A surface made of prolines, small hydrophobic side chains and polar loop residues poses a chemical problem: a binder must cover the nonpolar parts without stranding the polar groups between them. This site, on a DUF1573 domain-containing protein from Flavobacteriales, is such a surface, and the binder is a nanobody. Every structure and outcome here is a computed prediction, untested by experiment.

Target: MKKFLTFVFLAFFGVMAYAQDAQITFKAEEIDYGTIKQGADGVRIFEFTNTGKAPLVIANAYSSCGCTVPTWTNQPIAPGAKGKIEVRYDTNRVGPISKTITVQSNAKDAPTKTLRIRGTIVQ

Starting nanobody: EVQLVESGGGLVQAGGSLRLFCAASGFTISSYYMAWLRQAPGKRREWVALISPSGTTIYADSVKDRFTISRDNAKNTVSLQMNSLKPEDTAIYFCARFAALKFDLWGQGTQVTVSS

Numbering runs sequentially along each chain, without an antibody scheme. At the start, the nanobody's CDR1 and CDR2 meet target Pro55, Pro76 and Ala78, while CDR3 meets Val57, Ala59, Ser105 and Asn106. Framework residues 44 to 47 reach target Tyr18, Gln20, Pro55 and Pro79. All substitutions are in the nanobody, and each variant is compared with the reference, the best design so far.

Q: In CDR3, Phe98 rests on target Val57 and Asn106, and Leu101 on those plus Ala59 and Ser105. What does F98Y/L101Y do?

A: It is predicted to impair binding severely, leaving no reliable pose. The added bulk and hydroxyls may not fit, though neither substitution is tested alone.

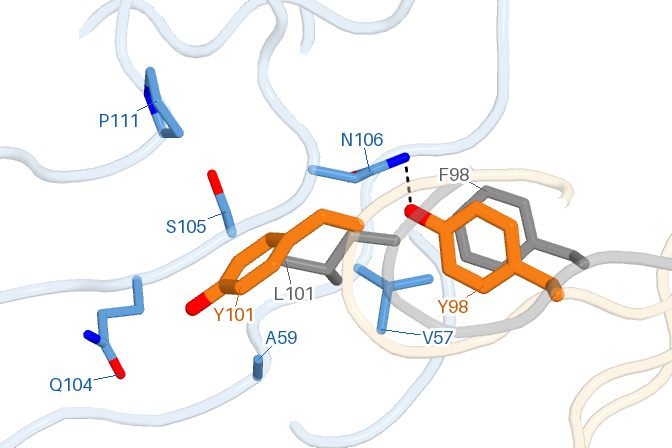
F98Y/L101Y near target Val57, Ala59, Ser105 and Asn106, with old side chains gray, new ones orange and target residues blue. These views use one predicted model apiece and draw its polar contacts as dashes; the discussion ignores those that don't recur across predictions.

Q: What if the same positions, facing target Val57 and Asn106, receive F98Y/L101N?

A: Again the pair is predicted to impair binding greatly, with no dependable placement. Asparagine is near leucine in size, so polarity may matter, or the shared Tyr98 may be responsible.

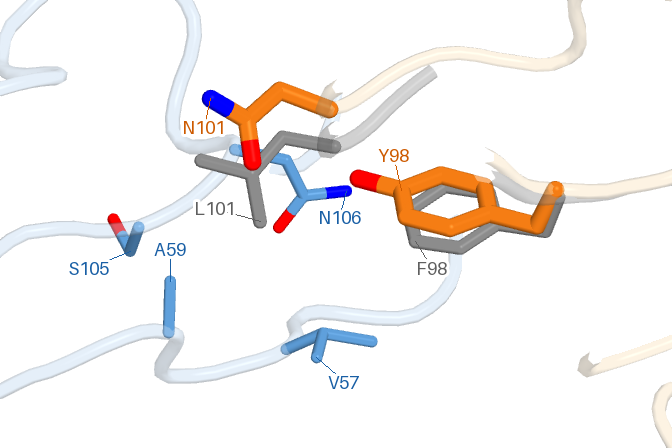
F98Y/L101N on the reference pose, beside target Val57, Ala59 and Asn106.

Q: Tyr33 in CDR1 lies against target Pro76, and Leu50 in CDR2 against Pro55 and Pro76. How does Y33R/L50D fare?

A: The charges are predicted to impair binding sharply, and docking becomes uncertain. Proline rings probably offer nothing to repay stripping water from charged groups.

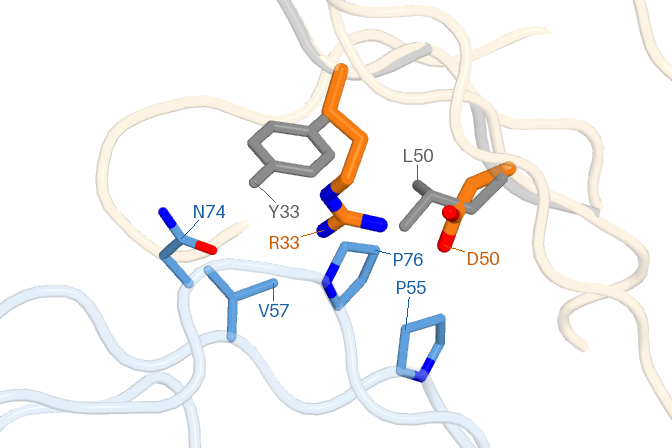
Y33R/L50D on the reference pose, beside target Pro55 and Pro76.

Q: What follows from L50I/F98P, changing the leucine on the target prolines and the phenylalanine on target Val57 and Asn106?

A: This variant is predicted to impair binding heavily and has no trustworthy pose. Proline removes the aromatic ring and constrains CDR3, which could mask any effect of isoleucine.

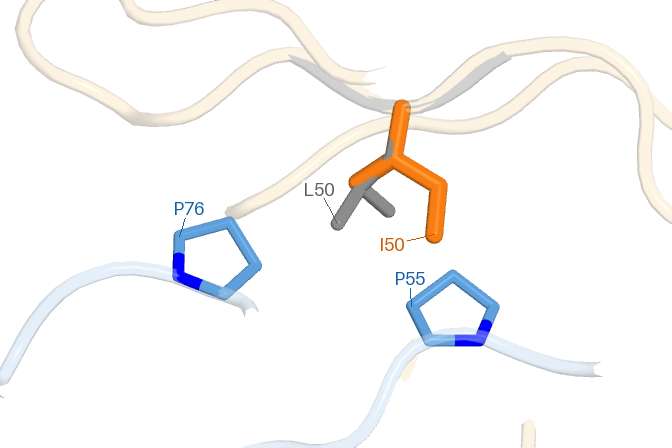
L50I on the reference pose, beside target Pro55 and Pro76.

Q: Ile58 shares target Pro55 and Pro76 with Leu50 and also reaches Ala78. What about L50A/I58L?

A: It is predicted to impair binding greatly, with no settled complex. Alanine may leave a gap, while leucine branches differently from isoleucine.

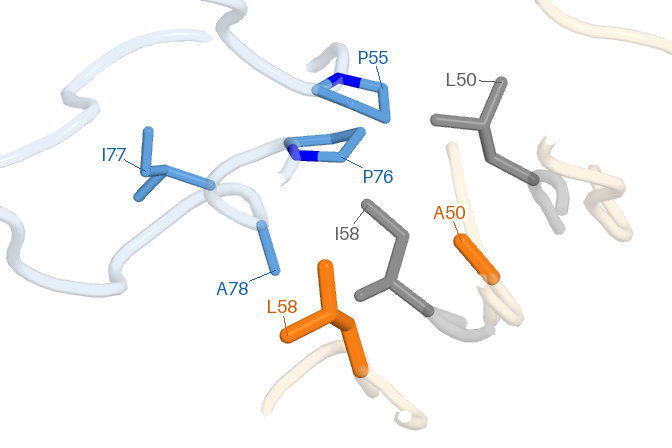
L50A/I58L near target Pro55, Pro76 and Ala78.

Q: Thr56 in CDR2 grazes target Gln75, and Leu101 covers the patch around target Ala59. What comes of T56S/L101Y?

A: The pair is predicted to impair binding severely, and no convincing pose emerges. Thr56 loses only a methyl group, making tyrosine the likelier suspect.

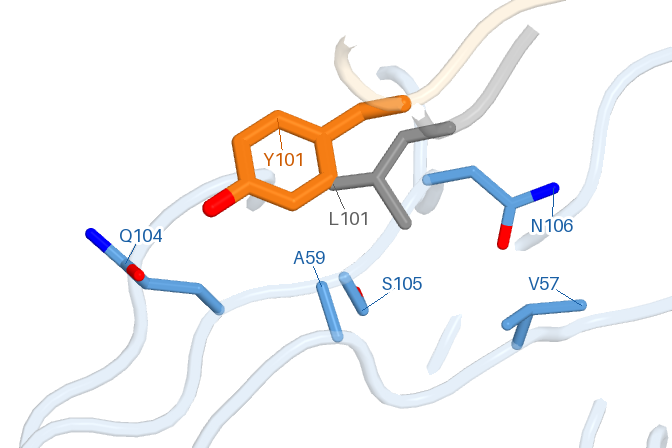
L101Y near target Val57, Ala59, Ser105 and Asn106.

Q: How does L50R/I58F change the binder's hold on target Pro55, Pro76 and Ala78?

A: These substitutions are predicted to impair binding sharply, leaving the placement unresolved. Both are larger and one is charged, so they may crowd the prolines.

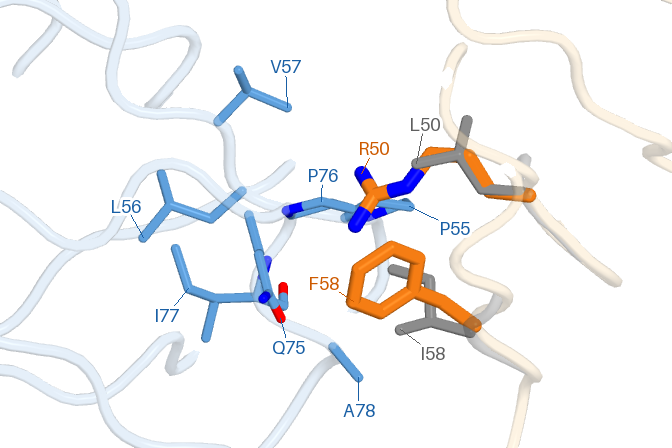
L50R/I58F on the reference pose, beside target Pro55, Pro76 and Ala78.

Q: Leu50 contacts both of those target prolines, while Phe103 in CDR3 has no lasting contact. What does L50V/F103Y do?

A: It is predicted to improve binding and becomes the reference. Val50 keeps both prolines, and Tyr103 brushes Pro55. The pose shifts: Tyr33 gains target Val57, Trp47 hydrogen-bonds to the backbone of target Lys53, and Arg44 trades target Tyr18 for Ala19. The shorter valine may allow closer seating, but either substitution could contribute.

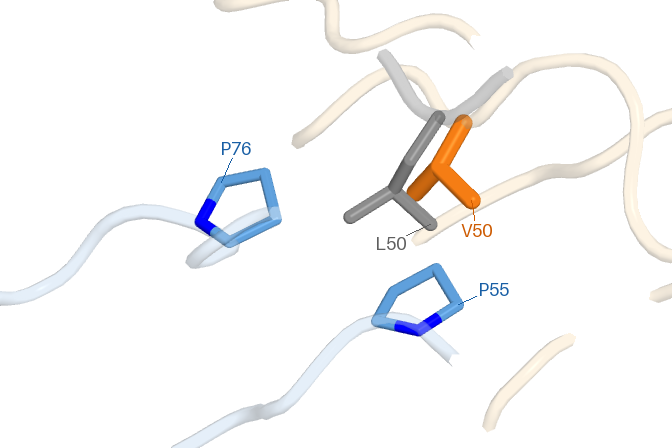
L50V near target Pro55 and Pro76.

Q: Ser52 in CDR2 skims target Gln75 and Pro76, and Tyr103 skims Pro55. What about S52E/Y103P?

A: This is predicted to impair binding greatly, with no reliable pose. Glutamate may be too large beside Pro76, and proline may distort CDR3.

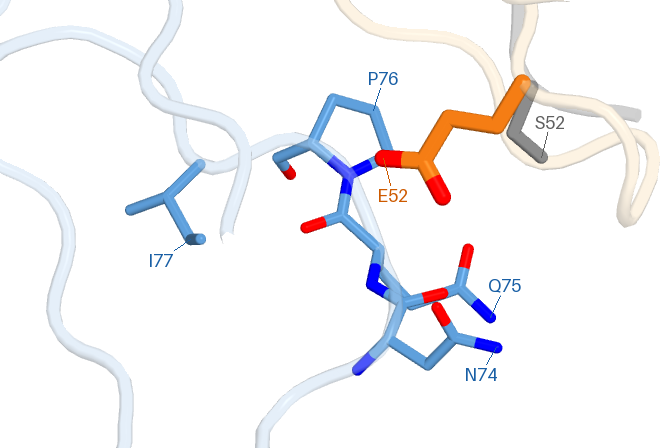
S52E on the reference pose, beside target Gln75 and Pro76.

Q: Ser52 has that same light touch, and Leu101 now sits on target Ala59, Ser105 and Asn106. How does S52A/L101Y compare?

A: It is predicted to impair binding, though less drastically. The pose moves, and Ala52 settles on target Pro76, but Tyr101 loses Ala59 and only grazes Ser105, Asn106 and Pro111. Tyrosine seems to fit poorly here, consistent with its earlier appearances.

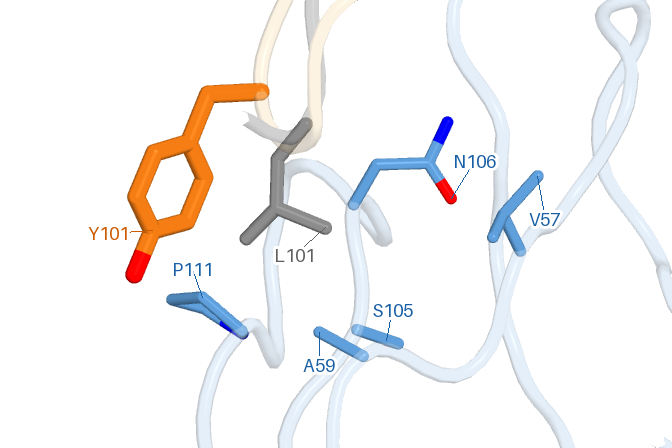
L101Y near target Ala59, Ser105, Asn106 and Pro111.

Q: Tyr33 spans target Val57 and Pro76, with Ser52 at the edge of Gln75 and Pro76. What follows from Y33H/S52Q?

A: The variant is predicted to impair binding heavily, and its docking is uncertain. Histidine is more polar and glutamine longer, and either might disturb the cover over Pro76.

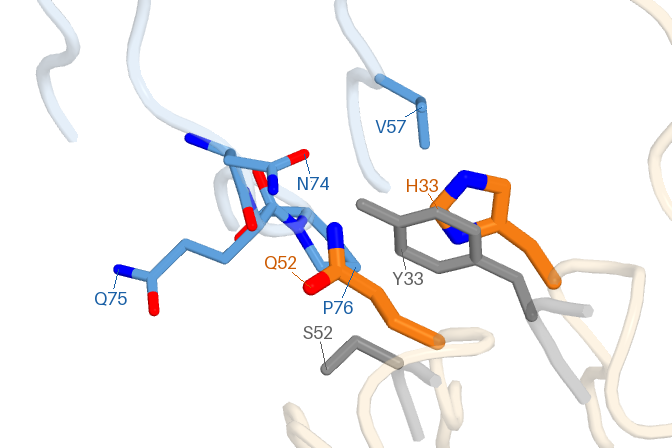
Y33H/S52Q near target Val57, Gln75 and Pro76.

Q: Neither Ala99 nor Lys102 in CDR3 touches the target consistently. What does A99S/K102R do?

A: It is predicted to improve binding, and both substitutions enter the reference. Neither new residue makes steady contact, and Arg44 loses target Ala19, so the contacts do not explain the gain.

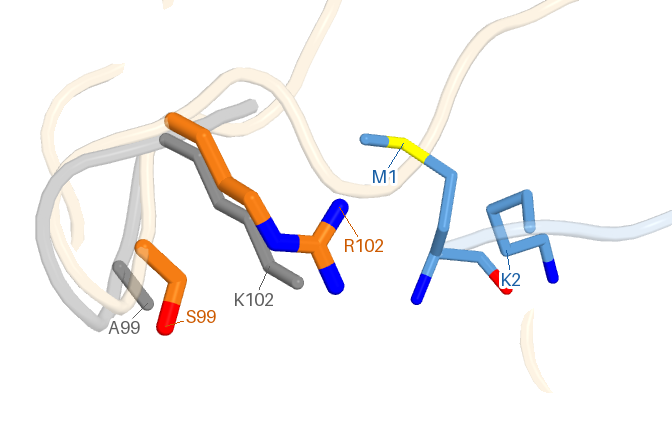
A99S/K102R with target Met1 and Lys2.

Q: Val50 rests on target Pro55, and Ser52 lightly meets Pro76. What comes of V50I/S52K?

A: Together they are predicted to impair binding severely, without a credible pose. Lysine follows glutamate and glutamine in suggesting limited room at 52, although isoleucine may share the blame.

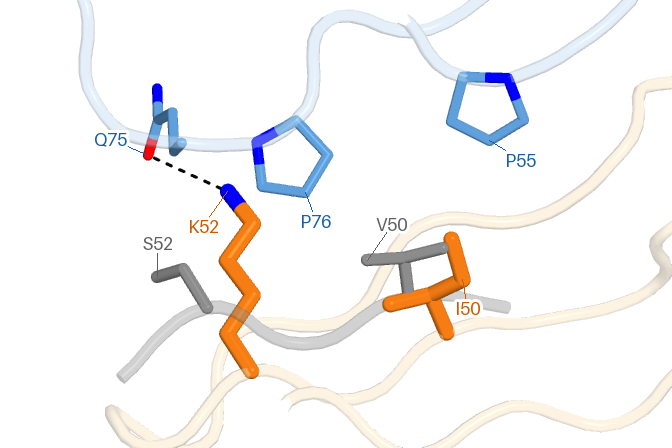
V50I/S52K near target Pro55, Gln75 and Pro76.

Q: Phe98 lies on target Val57 and Asn106, while Arg102 has no stable contact. How does F98L/R102S fare?

A: It is predicted to impair binding. Leu98 only brushes Val57, and Ser102 stays clear of the target. Arg44 regains target Ala19 and Ala100 forms a backbone hydrogen bond with target Asn106, but these apparently cannot offset losing the ring, the arginine or both.

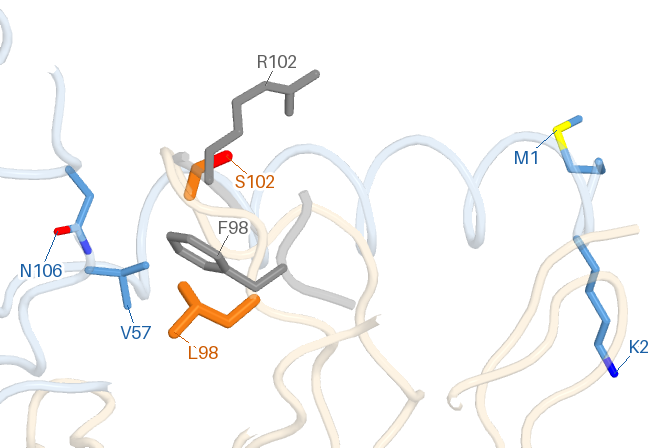
F98L/R102S with target Val57, Asn106, Met1 and Lys2.

Q: The nanobody's Arg102 and Leu105 both lack steady target contacts. What about R102L/L105S?

A: This pair is predicted to impair binding. The pose shifts, Leu102 grazes target Asn106, and the binder's Ser105 makes no lasting contact. The contacts give no clear reason, so the effect may be indirect.

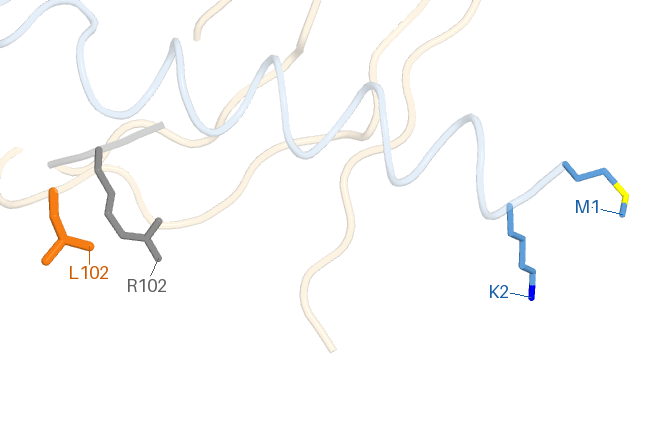
R102L with target Met1 and Lys2.

Q: Tyr33 touches target Val57 and Pro76, while Ala100 in CDR3 has no steady contact. What does Y33L/A100N do?

A: It is predicted to improve binding and becomes the reference. Leu33 keeps Pro76 but gives up Val57, Asn100 makes no steady contact, and Thr56 loses its contact with Pro76. Leucine may suffice to cover the proline, but the contacts leave the gain unexplained.

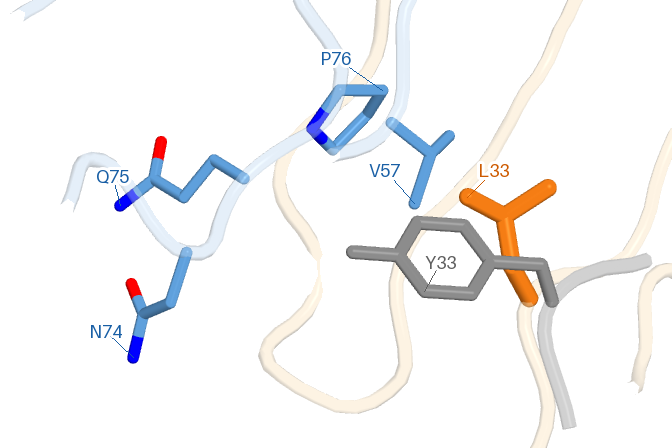
Y33L near target Val57, Gln75 and Pro76.

The best design overall carries Y33L/L50V/A99S/A100N/K102R/F103Y. It has a confidently modelled interface and is predicted to bind far better than the start.

Final nanobody: EVQLVESGGGLVQAGGSLRLFCAASGFTISSYLMAWLRQAPGKRREWVAVISPSGTTIYADSVKDRFTISRDNAKNTVSLQMNSLKPEDTAIYFCARFSNLRYDLWGQGTQVTVSS

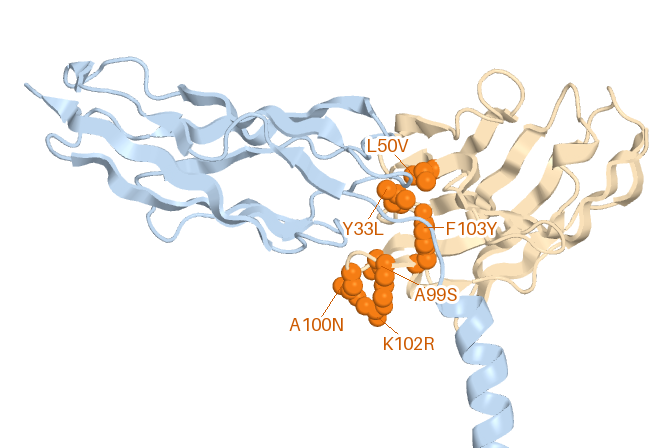
The final complex, with the target pale blue, the binder pale orange and side chains that differ from the start as orange spheres.

The predictions favor compact nonpolar cover for the target's prolines: binder Leu33 on Pro76, Val50 on Pro55 and Pro76, and Ile58 on both plus Ala78. A small residue at 52 fits beside Pro76, and Thr56 hydrogen-bonds to target Gln75. Framework Trp47, never varied, covers target Pro55 and Pro79 and hydrogen-bonds to Gln20 and the backbone of Lys53. In CDR3, the predictions favor phenylalanine at 98 against target Val57 and Asn106, and leucine at 101 against Ala59, Ser105 and Asn106. Ser99, Asn100, Arg102 and Tyr103 accompany gains without a clear contact role.

The predictions disfavor charge at 33 or 50, long side chains at 52, tyrosine or asparagine at 101, proline at 98 or 103, and the tested replacements of Phe98 and Ile58. Because every variant pairs substitutions, each preference remains an inference.